User: The target is a DUF1653 domain-containing protein: MIKETAHDIVAGGIYQHYSGKQYRVIGVGRHSESLDEMVFYESLYNNSVGRLWCRPLPMWNEIVEVEGQKVPRFKFLFK

The starting binder is a nanobody, numbered sequentially along its chain: QVQLVESGGGVVQPGRSLRLSCAASGSISSFSAMGWYRQAPGKQRELVASIIAVGDLTNYADSVKGRFTISRDNSKNTMYLQMNSLKPEDTAVYYCYAVRYSGLRPEGGEKTRYWGQGTQVTVSS

A model of the two together, with the target as the first chain:
């Protein structure tokens, strides 16, 4: 059974983080030891630490509170 | 450092309109949130309106809903507050503010809130 949240993540899609920064999703994979689903993504801004990142799927889909409003941690913008 | 400069305040009669502007010294697209607070004499500073960068979500205080509109122009690094149907209770110093998350990680880092110096709005006969 494909989880709805993993199925809804758009590979190649542009997402906006609640800080305003933008990222491109590479895809969803699994941590090889824990089997946790991980979202792999890249920065679309200059970042001297690194360009490629990953994050557990539940944290990607999380709703957070910013300035008193509930917003998605990452919001899909376009592909 | 970020500098925020308000303008557009003044004295107007009830029922009239004003537009406040907030010019930023840097790109406003880098802020996670921007907005307006106001403070009347002897009262606490209160949120009037805000824009949250993710989704361009706006929020308004109940007392101004339907009368005030917040907007921004990224090309001019300026945020606006259109204030229609002004009432004496809207009299206050209006402050623009902005929020930025610093740091190199995709998330985390320090949250910093910046304030302008304020512009007076007075609504009286």
């Amino acid at each position: 059974m494909i989880k709805e949240t993993a199925h809804d993540i758009v590979a190649g899609g542009i997402y906006q983080h609640y800080s305003g920064k933008q990222y491109r999703v590479i895809g969803v994979g699994r941590h090889s030891e824990s089997l946790d689903e991980m979202v792999f993504y890249e920065s679309l801004y200059n970042n001297s630490v690194g360009r490629l990142w990953c994050r557990p799927l539940p944290m990607w889909n999380e709703i957070v509170e910013v300035e008193g409003q509930k917003v998605p941690r990452f919001k899909f913008l376009f592909k | 450092q970020v500098q925020l400069v308000e303008s557009g305040g003044g004295v107007v009669q009830p029922g009239r309109s004003l537009r406040l502007s907030c010019a930023a010294s840097g790109s406003i697209s880098s802020f996670s949130a921007m907005g307006w607070y106001r403070q009347a004499p002897g009262k606490q500073r209160e949120l009037v309106a805000s824009i949250i960068a993710v989704g361009d979500l706006t929020n308004y205080a109940d007392s101004v809903k339907g009368r005030f509109t917040i907007s921004r122009d990224n090309s001019k690094n300026t945020m606006y507050l259109q204030m229609n149907s002004l009432k004496p209770e809207d009299t206050a110093v209006y402050y623009c503010y902005a929020v930025r998350y610093s740091g190199l990680r995709p998330e985390g880092g320090e949250k910093t809130r910046y304030w302008g110096q304020g512009t007076q709005v007075t609504v009286s006969s």

Expert: All structures and outcomes here are computed rather than measured, so real binding may differ.

User: Would swapping the starting binder for a V54T, G55T and Y101K variant improve our hit?

Expert: No, it is a predicted setback, so the start remains the running best. Binder V54 originally rests against target H17, Y18, V71 and K75, and binder Y101 against target Y18 and S19. The variant cannot be placed reliably. Making both positions more polar may spoil their packing, though G55T could also contribute.

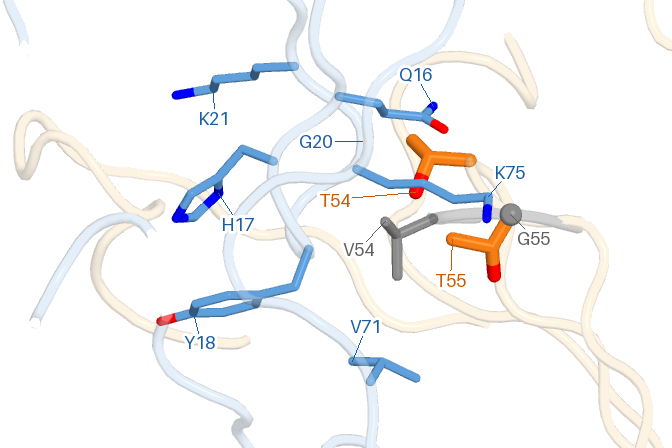
V54T and G55T overlaid on the earlier pose near target Y18, V71 and K75, with old side chains gray, new ones orange and target residues blue. Each close-up shows one of several predicted models, with close polar atoms joined by dashes; the description keeps to bonds found in a majority of the models.

User: Do I52L and V54I do anything to binding at all?

Expert: Yes, they strengthen predicted binding, and both carry forward. Binder L52 keeps the contacts with target V66 and E67 and adds Q69. Binder I54, one carbon larger than valine, trades target H17 for P72 while retaining Y18, V71 and K75. These hydrophobic shapes may fit the surface better, even though binder V99 leaves target E67.

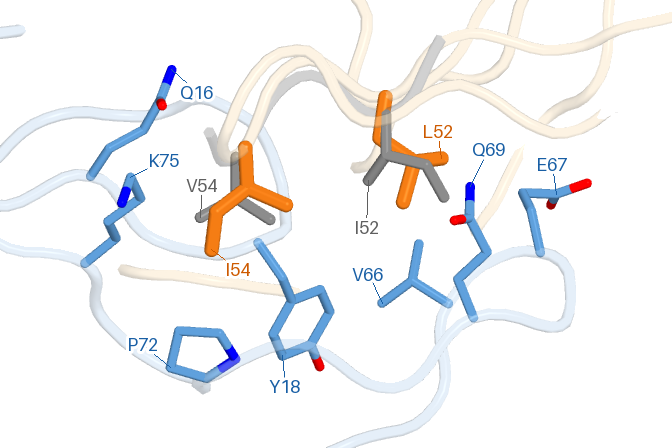
V54I and I52L beside target Y18, V66, Q69 and P72.

User: Do S32A, A53S and E107D strengthen the binder's hold?

Expert: Yes, modelled binding strengthens, making this the running best. Binder A32 still meets target S19, and binder S53 gains a hydrogen bond to target Q16. The shorter acid at binder 107 gives up several hydrogen bonds but forms salt bridges with both target R55 and R73, where the preceding design engages only R55. That pairing plausibly helps, although its effect is not isolated.

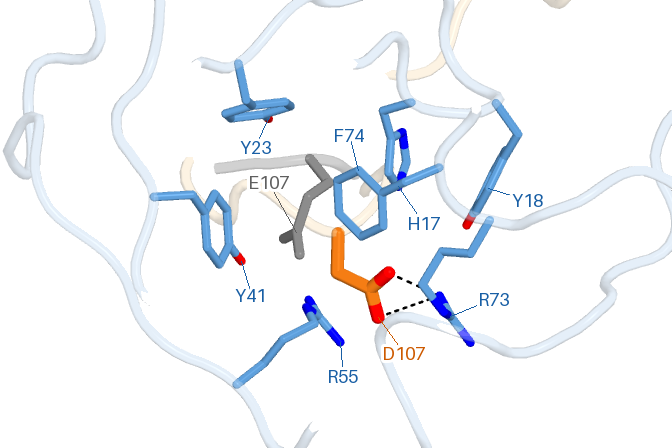
E107D among target H17, Y23, R55 and R73.

User: If S53P, L57W, P106F and G108V were the only differences from the running best, would binding remain the same?

Expert: No, it is expected to fall sharply. In the running best, binder P106 nestles against target Y23 and W53, and binder S53 bonds to target Q16. No dependable pose emerges for the variant. Adding one proline while removing another and a glycine could distort the binding loops.

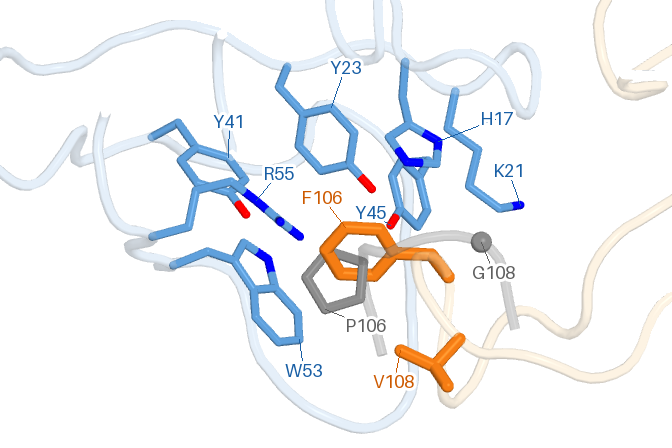
P106F and G108V near target Y23, Y41 and W53.

User: Is binding lost with F31I and L104R?

Expert: No, it is predicted to stay about level, and the running best stands. Binder residue 31 only grazes the target either way. Binder R104 lies against target V49 as leucine does, presumably using its hydrocarbon stem. Hydrogen bonds to target N47 and Q16 disappear without an evident net cost.

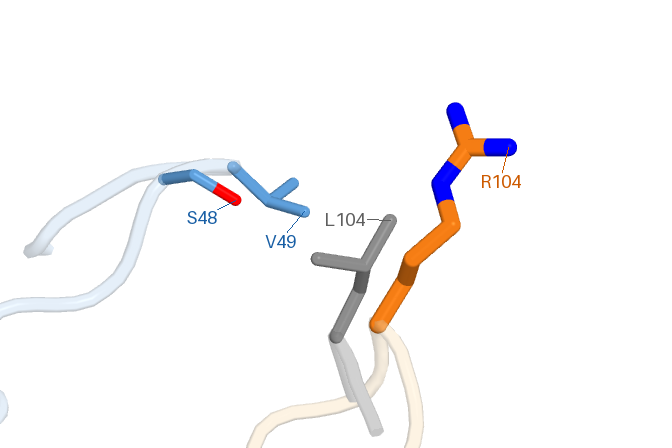
L104R beside target S48 and V49.

User: Compare the G55W and L57S variant with the running best: which binds more tightly?

Expert: The running best does, by prediction. Binder W55 spreads across target Y18, V71, P72 and their neighbours, and binder S57 hydrogen-bonds to target Q69. However, binder L52 loses target V66 and E67, and binder S53 loses target Q16. The bulky tryptophan may win its contacts by displacing more useful ones.

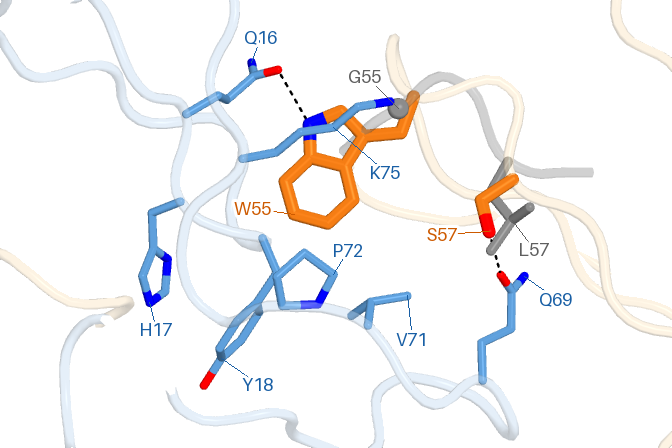
G55W and L57S near target Y18, Q69, V71 and P72.

User: Would adopting A32S, L52I and D107E improve our hit?

Expert: No, it is a large predicted setback. Binder S32 keeps target S19, but binder I52 loses target E67. Binder E107 still pairs with target R55 and R73, so salt bridges alone cannot explain the result. The longer acid or the altered branching at 52 may disturb the fit nearby, where binder S53 and L57 also lose contacts.

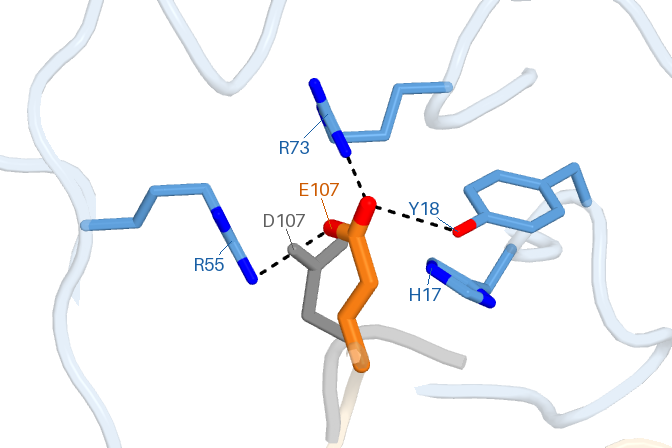
D107E with target H17, Y18, R55 and R73.

User: Do S30T, F31Y and Y101H affect binding at all?

Expert: Yes, they weaken computed binding. Binder positions 30 and 31 merely brush target S19 before and after. Binder Y101 covers target Y18 and S19, whereas the smaller H101 reaches only S19. Losing contact with the target's aromatic ring is a plausible cause.

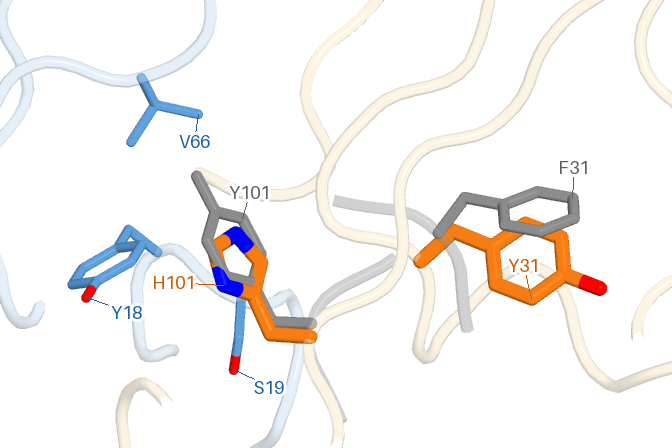
Y101H and F31Y near target Y18 and S19.

User: Do L57P, T58D, Y97R and G103S tighten the binder's grip?

Expert: No, predicted binding gets weaker. Binder positions 57 and 58 fall away from target Q69, while binder S103 makes only glancing contact. Binder R97 gains a salt bridge to target E67, but binder R113 and L52 both lose that partner. The new arginine may be competing for an acid that is already well served.

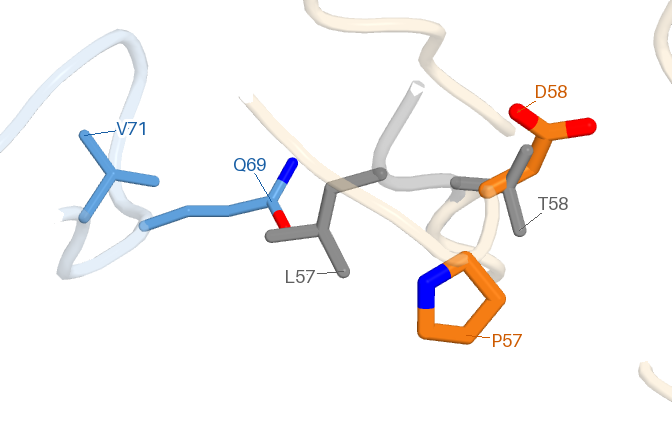
L57P and T58D beside target Q69 and V71.

User: With only S53A, I54V, L104D and D107E changed, would binding stay the same?

Expert: No, it is expected to decrease. Binder A53 lacks the hydroxyl that bonds to target Q16, and binder V54 no longer reaches target P72. Binder E107 keeps both salt bridges but stops packing against target R55. New hydrogen bonds from binder D104 to target Y45 and S48 apparently do not compensate.

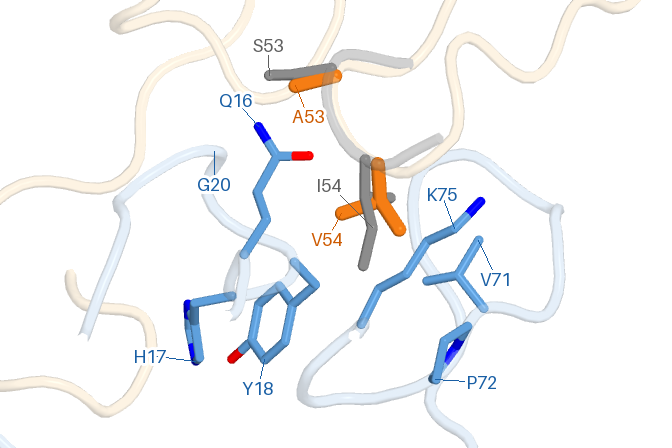
I54V and S53A near target Q16, Y18 and P72.

User: Is binding lost with F31I, R100I, L104R and G109T?

Expert: No, predicted binding improves, and all four carry forward. Binder I31 stays peripheral and binder R104 keeps target V49. Hydrogen bonds appear from binder S30 to target S19 and from binder D107 to target Y18. Since F31I and L104R together are neutral on this background, adding R100I and G109T seems to make the difference. Neither position has a lasting target contact, so the effect may come through loop shape.

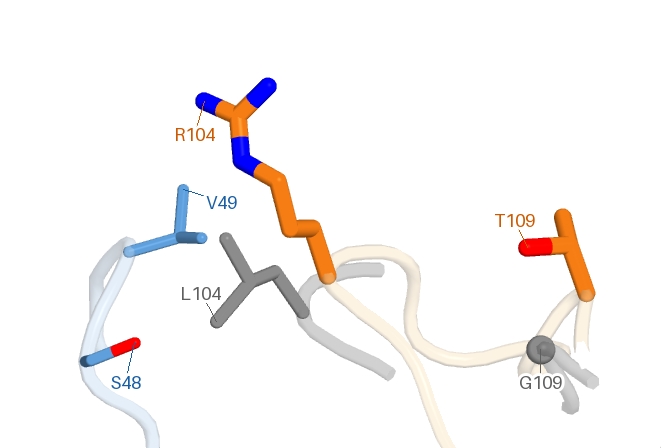
L104R and G109T with target S48 and V49.

User: Which binds more tightly, the running best or a variant with S30G, Y97D and E110K?

Expert: The variant is predicted to, and it becomes the running best. Binder G30 gives up serine's hydrogen bond to target S19, but binder I31 now pairs backbone to backbone with that residue, and binder S29 settles against target K21 and Y45. Glycine may let this loop reseat itself. Binder D97 and K110 have no stable partners on the target, so contacts leave their roles unexplained.

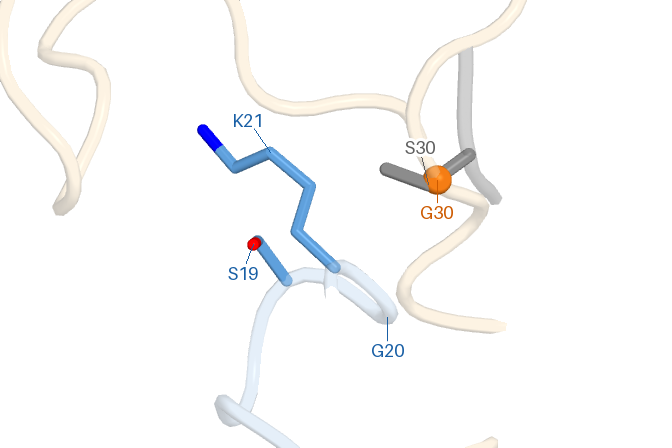
S30G beside target S19, G20 and K21.

User: Would switching to a G30W, L52Y, I54S and K111R variant improve our hit?

Expert: No, the predicted setback is large. Binder I54 spans target Y18, V71, P72, F74 and K75, while serine retains only K75, probably leaving a hydrophobic patch uncovered. Binder Y52 loses target V66, and binder W30 takes over target K21 and Y45 from binder S29. Binder R111 preserves the salt bridge to target E67, making it a less likely cause.

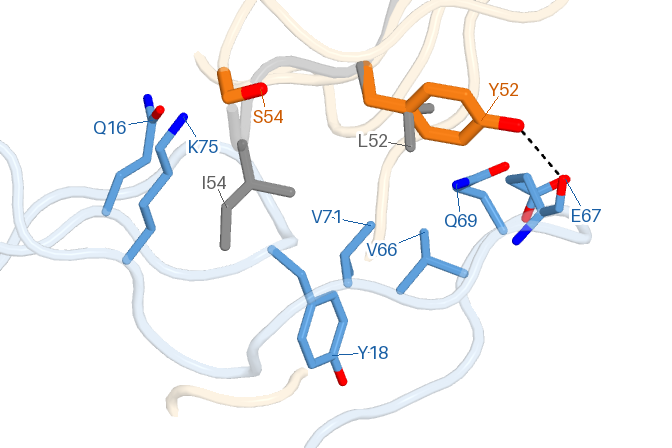
I54S and L52Y near target Y18, V66, V71 and K75.

User: Do D97Y and D107E make any difference to binding?

Expert: Yes, modelled binding weakens. Binder D107 hydrogen-bonds to target H17 and Y18 and bridges R55 and R73; glutamate keeps only the salt bridge to target R55. Binder Y97 just skims target E67. This suggests that the shorter acid fits the site better, though the two mutations are not separated.

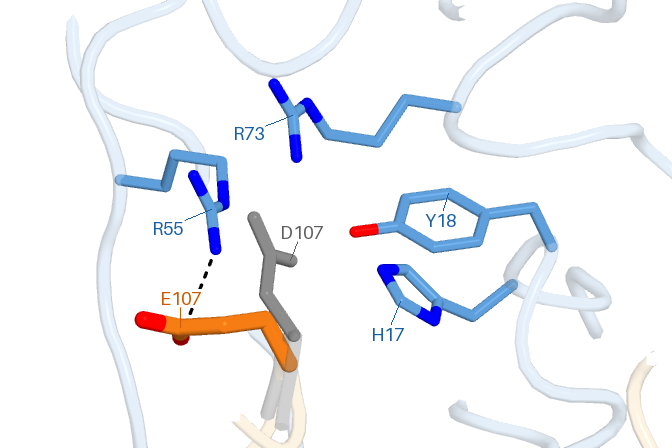
D107E among target H17, Y18, R55 and R73.

User: Do I54K and G55N strengthen how the binder holds on?

Expert: No, predicted binding is far weaker, and the variant's placement is uncertain. Binder I54 occupies a largely hydrophobic patch next to target K75, where lysine would probably meet both nonpolar surroundings and a like charge. Replacing binder G55 could also restrict the loop's backbone.

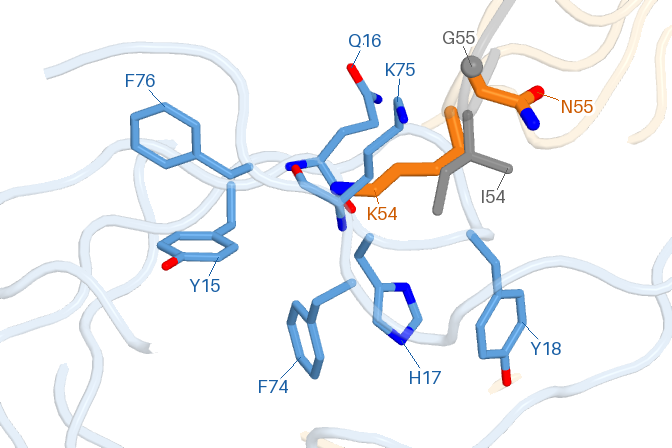
I54K and G55N overlaid on the earlier pose near target Y18, F74 and K75.

User: If A33G, S53T and R113L were the only changes, would binding hold steady?

Expert: No, it is expected to drop steeply. Binder L113 cannot replace arginine's salt bridge to target E67, and binder S29 and I31 lose their contacts as well. Binder G33 remains marginal. Binder T53 meets target G20, and binder Y37 and S50 bond to target E67, but these gains seem too small to offset the losses.

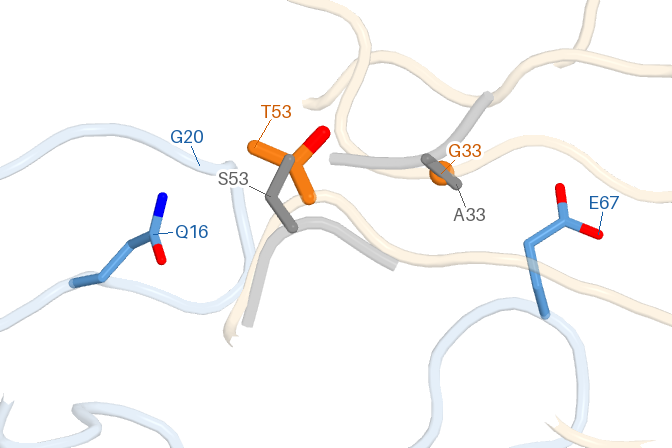
S53T and A33G with target Q16, G20 and E67.

User: Is binding lost with S53M, Y101E and R113N?

Expert: Yes, computed binding declines greatly. Binder N113 loses the salt bridge to target E67, binder E101 trades target Y18 for H17, and binder M53 finds no consistent partner. The binder also shifts, breaking the contacts of its S29 and I31. Losing a charge pair and an aromatic contact together may unseat it.

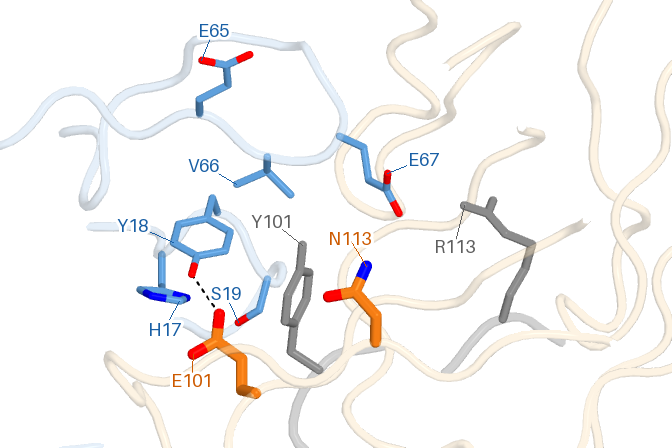
Y101E and R113N near target H17, Y18, S19 and E67.

User: Between the running best and an I31V and L52G variant, which binds more tightly?

Expert: The running best, by a wide predicted margin. Without a side chain, binder G52 abandons target V66, E67 and Q69, and binder V31 lacks the backbone bond to target S19. Binder I54 also loses target Y18, V71 and P72, suggesting that leucine at 52 helps position it.

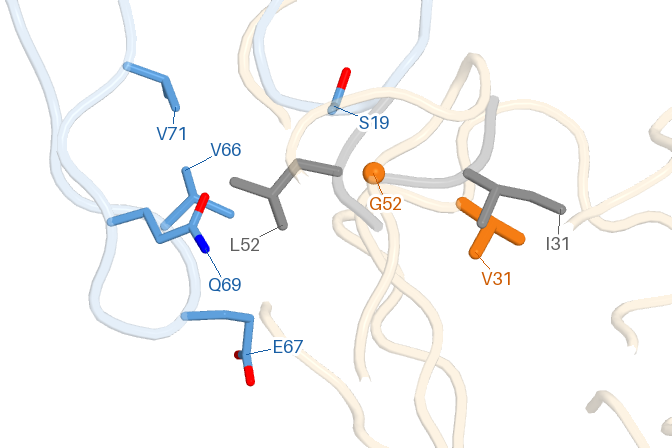
L52G and I31V near target S19, V66, E67 and Q69.

User: Which design is best overall?

Expert: It is the one reached with S30G, Y97D and E110K, which also carries F31I, S32A, I52L, A53S, V54I, R100I, L104R, E107D and G109T. It is predicted to bind far better than the start, with a confidently modelled interface.

Its sequence is: QVQLVESGGGVVQPGRSLRLSCAASGSISGIAAMGWYRQAPGKQRELVASILSIGDLTNYADSVKGRFTISRDNSKNTMYLQMNSLKPEDTAVYYCDAVIYSGRRPDGTKKTRYWGQGTQVTVSS

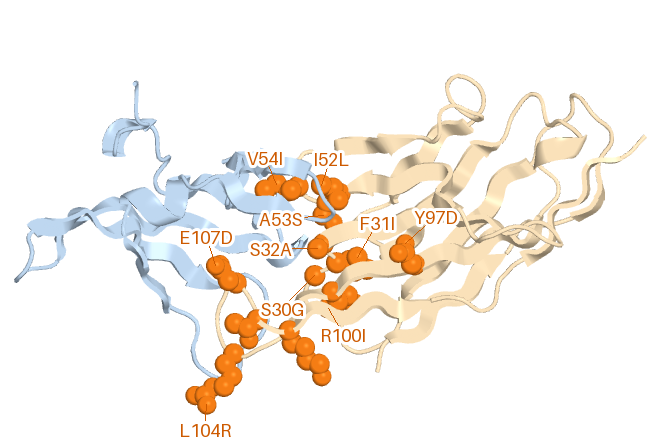
The final complex, with the target pale blue, the binder pale orange and side chains that differ from the start as orange spheres.

User: What does this target want from a binder?

Expert: The predictions favor hydrophobic packing alongside well-placed charges, though the mutations come in groups and individual roles are inferred. Binder L52 covers target V66, E67 and Q69, while binder I54 fills the patch around target Y18, V71 and P72. Binder Y101 lays an aromatic ring against target Y18, and binder P106 sits among target Y23, Y41 and W53.

For charge, they favor a short acid at binder 107 facing target R55 and R73, and basic residues at binder 111 and 113 facing target E67. Small residues at binder 30 and 32 accompany backbone pairing with target S19, and binder 104 accepts leucine or arginine against target V49.

They disfavor variants with polar residues at binder 54, glycine or tyrosine at 52, glutamate at 107, or replacements for binder G55, L57, Y101 or R113. New contacts that displace this core tend to accompany weaker predicted binding.